The binder covers one broad face of the target, the glycine cleavage system transcriptional repressor from Permianibacter. Most of this face is built from strands, with short loops at its margins. Greasy and aromatic side chains form its middle, while acidic groups, polar side chains and exposed backbone offer partners for charge and hydrogen bonding. The binder is a small helical protein, and its first two helices make the contacts. Everything said here about structure or binding comes from computer prediction; nothing was measured.

The target's sequence is: MSSLLVCSALGPHSPEVVPEFARLATECQCTIIDMRVSVLGRDIVLGILLTGHWNALAKFEMQSATLANRLELVFNTRRTQATQLPDASLPYSVQIFSSDNVNLISDVTSFFVQQGVAIQELFANTYQAHQTGGTVSVLNLAIAIPASTHLNALRDQFQMLCDECNLDGIMEPIKS

The binder's starting sequence is: RRRLREMFSEIFSNFIANQRRFGGSDDQFRKSLRLLLRFLVRKFGIDSVRSFVEFLFHSSGFRNSRIARYLEEALDEL

The two are predicted to dock like this:
Amino acid sequence: MSSLLVCSALGPHSPEVVPEFARLATECQCTIIDMRVSVLGRDIVLGILLTGHWNALAKFEMQSATLANRLELVFNTRRTQATQLPDASLPYSVQIFSSDNVNLISDVTSFFVQQGVAIQELFANTYQAHQTGGTVSVLNLAIAIPASTHLNALRDQFQMLCDECNLDGIMEPIKS
Amino acid sequence: RRRLREMFSEIFSNFIANQRRFGGSDDQFRKSLRLLLRFLVRKFGIDSVRSFVEFLFHSSGFRNSRIARYLEEALDEL
């Protein structure tokens, strides 16, 4: 009987982190369903979703704690269940450029949440033009719009948000 | 001057990476590129943006005919 285990790690970046965790999963006879890795500053953040027999996941939990200590990573695990993704949703991308960085992420993400739109991925960056004090904020989202959504109304409300918050934004479907 | 160019380079590289990540059509890429350039022109002026594009075209590492063509198209529309 297969179970699901989610893990997270945070600590100093080194090039062996990803291959060591991947090797350990294989050695414990676990399958990595999903793995996400980001280098933020000088640190690495990763998330791993594993499946396997109960015994295999327990072995991975024990041995990954030892591995994480050796790599100086804060490490956590949690048993979890398969996500209940809406089967009838439409993938869209959103790009936003702004000079105003104070509430960009919160305003945009709250807008989509309040509209019942799932945020699947988010990438945000802020760039500073030194000396002048000017900033540029860039926000990229992958969203899932329920098929029941009145898309033209959503687009109009998104444009209103951009106008009110002085954002340059575009929302387009993702094609595979 | 060097700092602004470095910032433009980072923004452009991030833009390309996100376009690859989301897998949009060429039409969507061109729309997004126009939006980015209009935003940068509005914030930093057309001379700064044109200078950056000229820098890109003279850099030996930038010759991608599709991206370079779309960049020229977007500039002509400004």

In the starting complex, helix 1 of the binder ran past the target's Y127, V136, N140 and F123, and helix 2 lay over F97, D168 and I170. Each step below swapped residues in the binder and was compared with the parent, the best design up to that point.

The opening step combined two swaps at the binder's N-terminus, R1S and R3E. R1 had no steady contact with the target, while R3, near the start of helix 1, packed against the target's H130. For the R1S and R3E variant, the predicted strength of binding grew, and it became the parent. S1 still touched nothing steadily, but E3 packed on A129 and Q131 and its side chain hydrogen-bonded to the backbone of H130 and Q131. A likely reason is that a short acidic side chain suited this exposed loop backbone better than a long basic one.

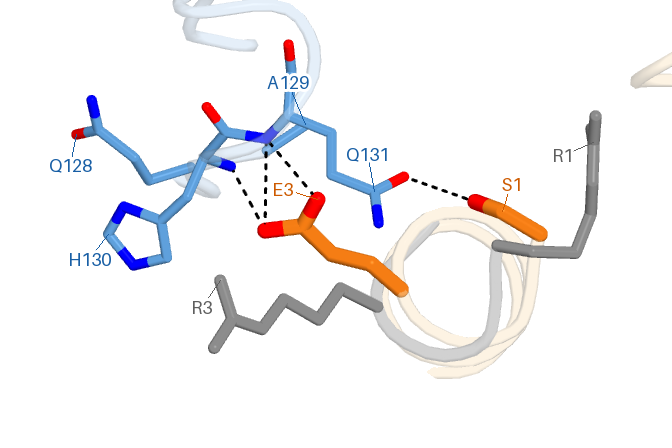
Swaps R3E and R1S beside target residues Q128, A129, H130 and Q131, with the old side chains in gray, the new ones in orange and the target's residues in blue. Throughout, dashed lines are the polar contacts of just the one model drawn; the description keeps to bonds found in a majority of the models.

The next step paired M7K on helix 1 with L35H on helix 2. M7 had packed on the target's Y127, A129 and V136, and L35 on F97, D168, G169 and I170. For the binder carrying M7K and L35H, association with the target was predicted to be strongly disfavored relative to the parent, which stayed in place. K7 kept only a side-chain hydrogen bond to the backbone of G134. H35 held its old packing and added hydrogen bonds to Q95 and the backbone of D168, yet Q19 lost its bond to Q95. Probably the new polar contacts did not repay the cost of placing polar groups where greasy ones had been, though the two swaps cannot be separated.

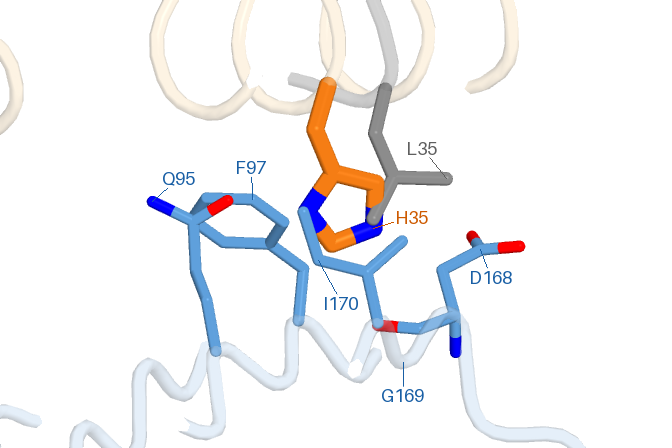
Swap L35H beside target residues Q95, F97, D168, G169 and I170.

Two helix 2 swaps followed, S32L and L36F. S32 had made only slight contact with the target's Q95, F97 and I170, and L36 had packed on F97. I'd call S32L with L36F a loser for binding the target, as predicted, so the parent was kept. L32 now packed on Q95 and F97, and F36 still packed on F97, but Q19 lost its hydrogen bond to Q95 and K43 its packing on V136. The added bulk may have disturbed neighbors that were already well placed.

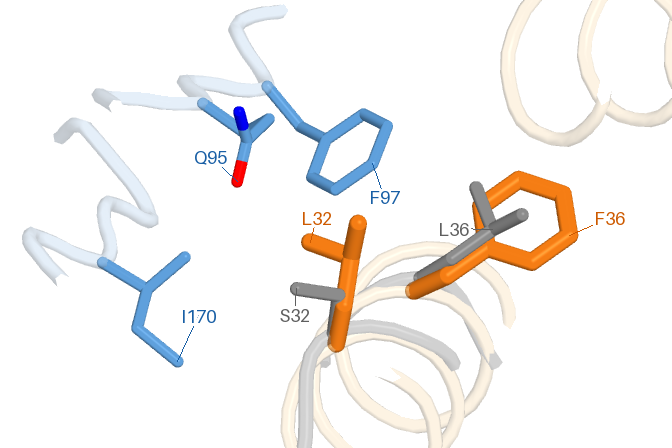
Swaps S32L and L36F beside target residues Q95, F97 and I170.

The following step changed two basic residues of helix 2, K31R and K43N. K31 had formed a salt bridge with the target's E172, and K43 had packed on S99 and V136. For the K31R and K43N variant, the computed strength of binding grew, and these swaps were carried forward. R31 kept the salt bridge. N43 made only slight contact with S99, while F39 gained packing on S99 and L4 on T132. One plausible reason is that the shorter, uncharged N43 spared a lysine's charge from sitting against the greasy V136, but the pair was tested together.

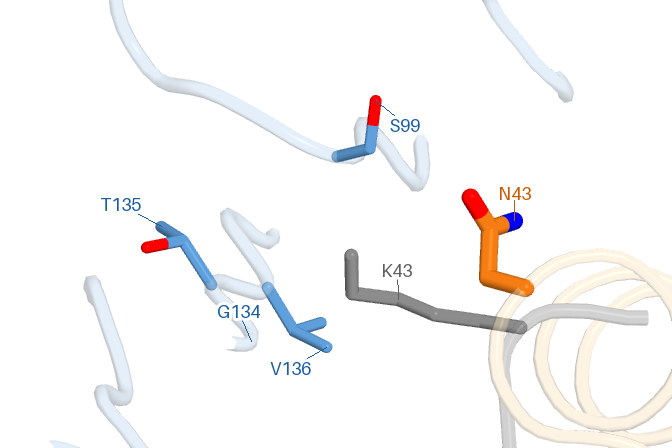
Swap K43N beside target residues S99, G134, T135 and V136.

Then came N18M on helix 1 and S32A on helix 2. In the parent, N18 packed on the target's N140, and S32 lightly touched Q95, F97 and I170. The binder carrying N18M and S32A was predicted to be favored over the parent in its association with the target, and it became the new parent. M18 reached F123 as well as N140, while A32 stayed in slight contact with Q95 and I170. F22 also gained packing on I174, and N43 a hydrogen bond to S99. The longer, greasier M18 probably suited the aromatic F123, though S32A may have shared in the gain.

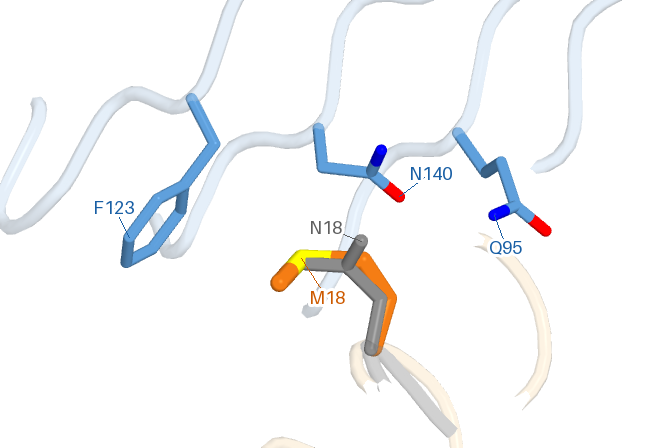
Swap N18M beside target residues Q95, F123 and N140.

Two polar residues of helix 1 changed next, through N14D and Q19N. N14 had hydrogen-bonded to the target's N125, and Q19 to Q95. I'd call N14D with Q19N neutral for binding the target, on the predictions, and the parent was retained. D14 turned to Y127, packing on it and hydrogen-bonding to it, while N19 kept the bond to Q95. The likely reason is that one polar contact simply replaced another.

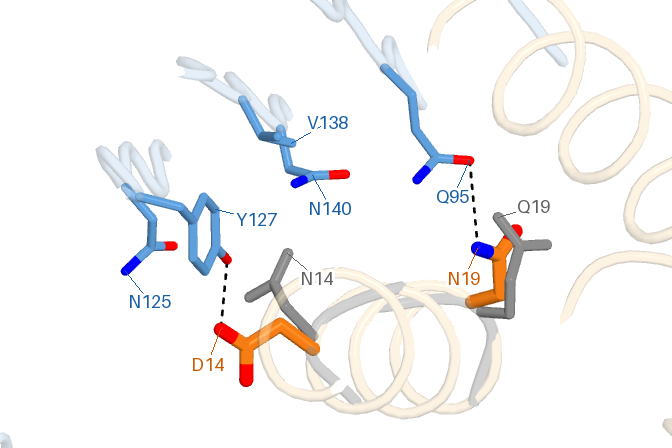
Swaps N14D and Q19N beside target residues Q95, N125, Y127, V138 and N140.

On helix 2, the next step joined Q28I and F39L. Q28 had packed on the target's E172 and hydrogen-bonded to the backbone of P173; F39 had packed on F97, S98, S99, V136 and D168. For the Q28I and F39L variant, the modelled strength of binding shrank, and the parent stood. I28 still packed on E172 but lost the hydrogen bond, and L39 no longer packed on S99 or D168. E3, far along the interface, also lost several contacts. The smaller L39 and the nonpolar I28 each plausibly gave something up, and the step does not show which mattered more.

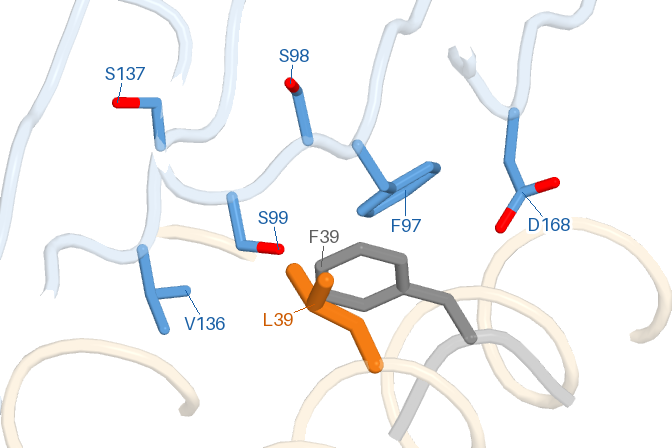
Swap F39L beside target residues F97, S98, S99, V136, S137 and D168.

Two conservative swaps came together in the next step, I11V on helix 1 and R42K on helix 2. I11 had packed on the target's Y127 and V136, and R42 had formed a salt bridge with D168. For the binder carrying I11V and R42K, the association with the target was predicted to be on par with the parent, which was kept. V11 touched the same two residues and K42 held the salt bridge, though N43 lost its hydrogen bond to S99. Greasy character and positive charge, respectively, were preserved, which fits the result.

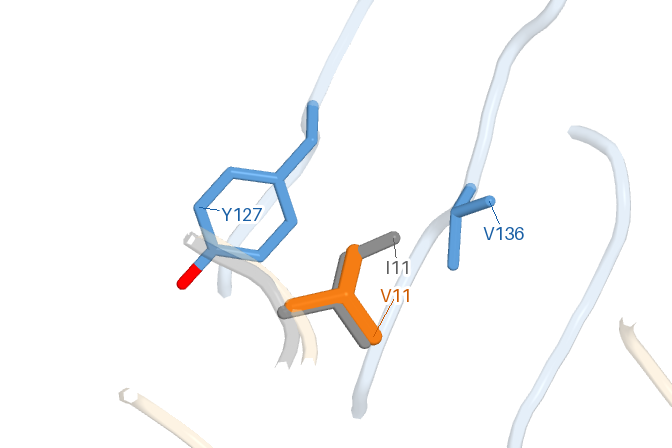
Swap I11V beside target residues Y127 and V136.

E3D and R31K then tested close relatives of two charged residues. E3 had packed on the target's A129, H130 and Q131, with side-chain hydrogen bonds to T132 and to the backbone of H130, Q131 and T132; R31 had bridged to E172. I'd call E3D with R31K neutral for binding the target, again as a prediction, so neither swap was adopted. D3 lost its packing on H130 but kept all the hydrogen bonds, and K31 kept the salt bridge while adding packing on I170. Retaining the charge at each position probably explains the small effect.

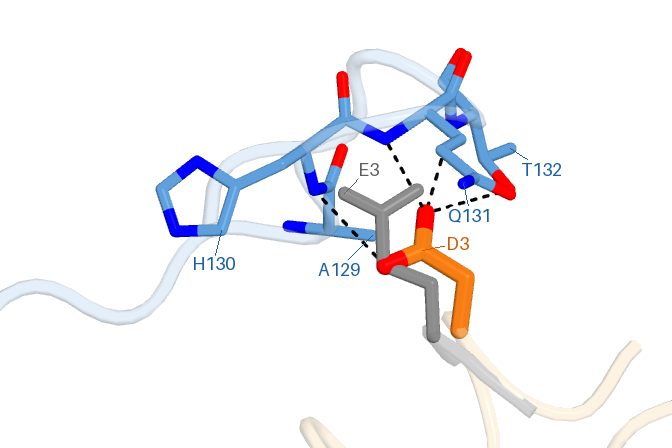
Swap E3D beside target residues A129, H130, Q131 and T132.

R42K returned in the next step, now with E10D on helix 1. E10 had packed on the target's Y127, and R42 had bridged to D168. For the E10D and R42K variant, the predicted strength of binding persisted, and the parent did not change. D10 still packed on Y127, and K42 still bridged to D168. With both contacts intact, little change would be expected.

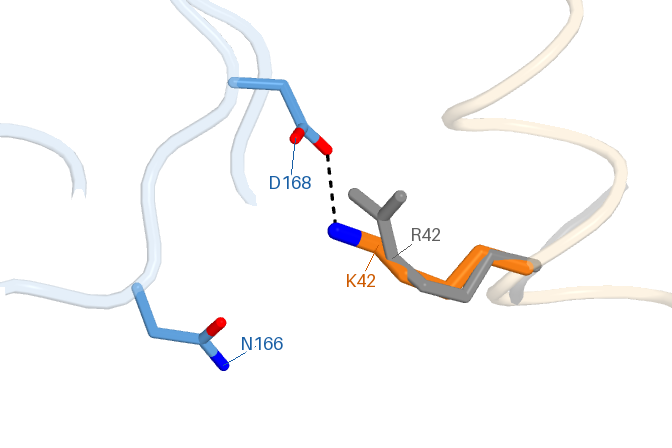
Swap R42K beside target residues N166 and D168.

The next step put a basic residue back near the start of helix 1 with E3R, and an acidic one on helix 2 with Q28D. E3 had its network around the target's H130, Q131 and T132, and Q28 its packing on E172 and hydrogen bond to the backbone of P173. For the binder carrying E3R and Q28D, association with the target was predicted to be disfavored relative to the parent, which remained. R3 packed only on H130, and L4 lost T132. D28 sat close to E172, losing the bond to P173, while G23 gained a backbone-to-backbone hydrogen bond with K175. Repulsion between D28 and E172 is a likely contributor, alongside the lost E3 network.

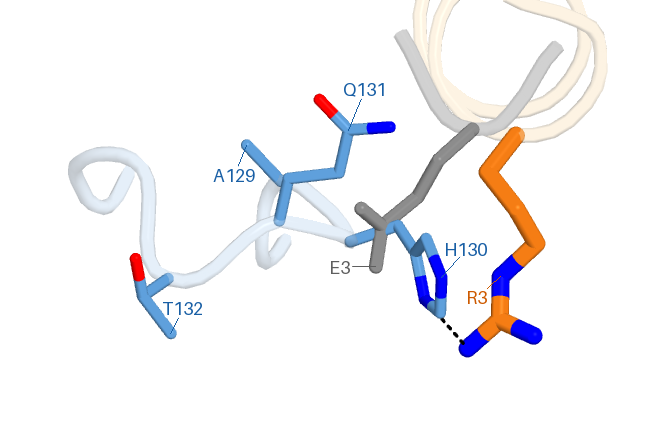
Swap E3R beside target residues A129, H130, Q131 and T132.

E3D was then paired with N14D, both on helix 1. E3 had held the loop at the target's H130 to T132, and N14 had hydrogen-bonded to N125. I'd call E3D with N14D neutral for binding the target, by prediction, and the parent was kept. D3 preserved the loop hydrogen bonds, and D14 again packed on and hydrogen-bonded to Y127. F15 gained packing on F97, while F22 lost F123 and N43 lost its bond to S99. These gains and losses may roughly have cancelled.

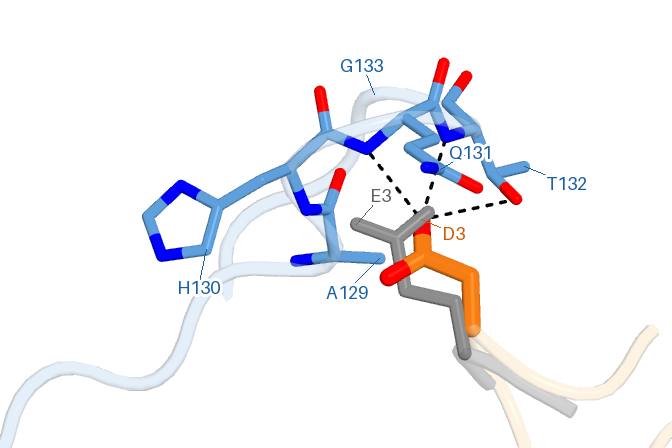
Swap E3D beside target residues A129, H130, Q131, T132 and G133.

E3D appeared once more, this time with L35V on helix 2. E3 had the same loop contacts as before, and L35 had packed on the target's F97, D168, G169 and I170. For the E3D and L35V variant, the expected strength of binding persisted, leaving the parent in place. D3 kept its hydrogen bonds, and V35 gave up only G169, though N43 again lost S99. V35 was smaller but still greasy, which probably kept the cost low.

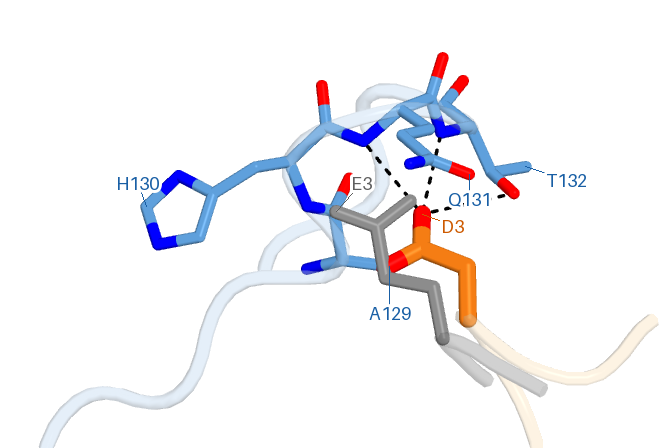
Swap E3D beside target residues A129, H130, Q131 and T132.

Two larger changes on helix 1 came next, E10M and F22W. E10 had packed on the target's Y127, and F22 on S93, F123, A142 and I174. For the binder carrying E10M and F22W, the modelled association with the target was on par with the parent, which was not replaced. M10 still packed on Y127. W22 added packing on E121, N140 and L141 and a hydrogen bond to E121, while N43 lost its bond to S99. The contacts alone do not explain why W22's wider reach brought no predicted gain.

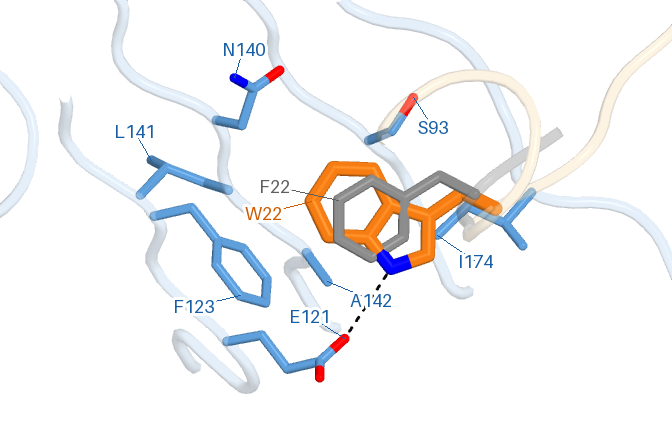
Swap F22W beside target residues S93, E121, F123, N140, L141, A142 and I174.

The closing step paired E3Y on helix 1 with F44L on helix 2. E3 had its hydrogen bonds around the target's H130, Q131 and T132, and F44 had packed on G134 and V136. I'd call E3Y with F44L a loser for binding the target, according to the predictions, so the parent stood. Y3 packed only on H130, and L44 had no steady contact at all. L4, M7 and I11 each lost a contact too. The lost hydrogen bonds at position 3 and the lost aromatic packing at position 44 both fit the decline, but their shares are unknown.

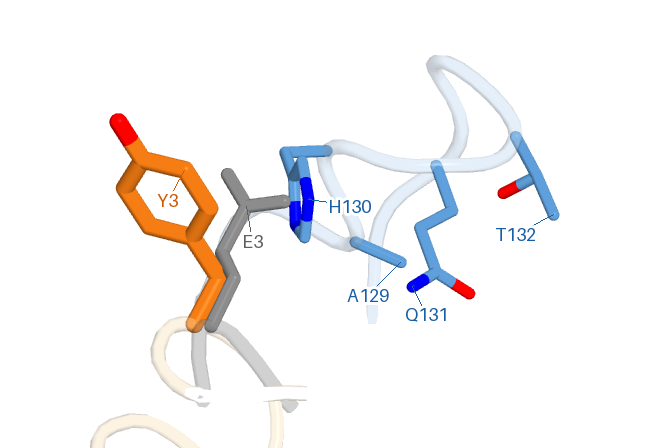
Swap E3Y beside target residues A129, H130, Q131 and T132.

The best design overall was therefore the parent set by N18M and S32A, which also carried R1S, R3E, K31R and K43N. Its binding was predicted to be far better than that of the starting design.

The final binder's sequence is: SRELREMFSEIFSNFIAMQRRFGGSDDQFRRALRLLLRFLVRNFGIDSVRSFVEFLFHSSGFRNSRIARYLEEALDEL

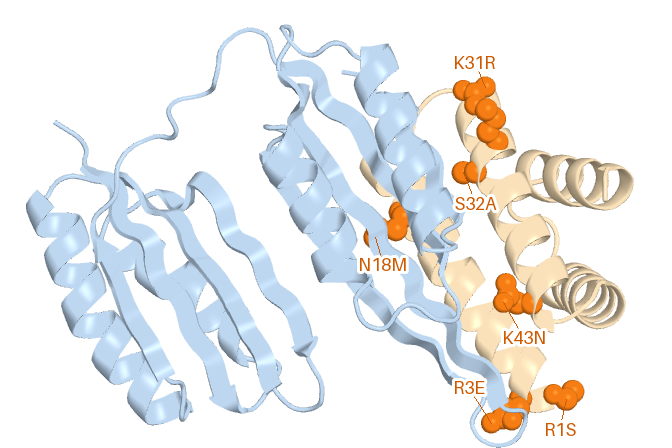
The whole final complex, with the target in pale blue, the binder in pale orange and the side chains that differ from the start shown as orange spheres.

Taken together, the predictions favor a binder that meets this target with a greasy center and well-matched polar edges. At position 3, they favor a short acidic side chain facing the target's loop from H130 to T132: E and D both kept its hydrogen bonds, while R and Y lost them in steps that also changed other residues. Along helix 1, M7, I11, F15, M18 and F22 supply the greasy contacts; V was tolerated at 11 and W at 22. Positions 14 and 19 accept small polar exchanges, and position 10 is permissive.

On helix 2, position 35 should stay greasy, since V was tolerated whereas H belonged to the worst step. F39 and F44 are best left aromatic, although each was tested only alongside another swap. Positions 31 and 42 want a positive charge, R or K, opposite E172 and D168. Q28 is worth keeping for its bond to the backbone of P173, and an acidic residue there risks repulsion from E172. Position 32 seems to prefer something small, and N43 suits its place near S99, though its hydrogen bond came and went without a clear predicted effect. The main things to avoid are polar replacements in the greasy center, extra bulk where the helix already fits closely, and negative charge beside the target's acids.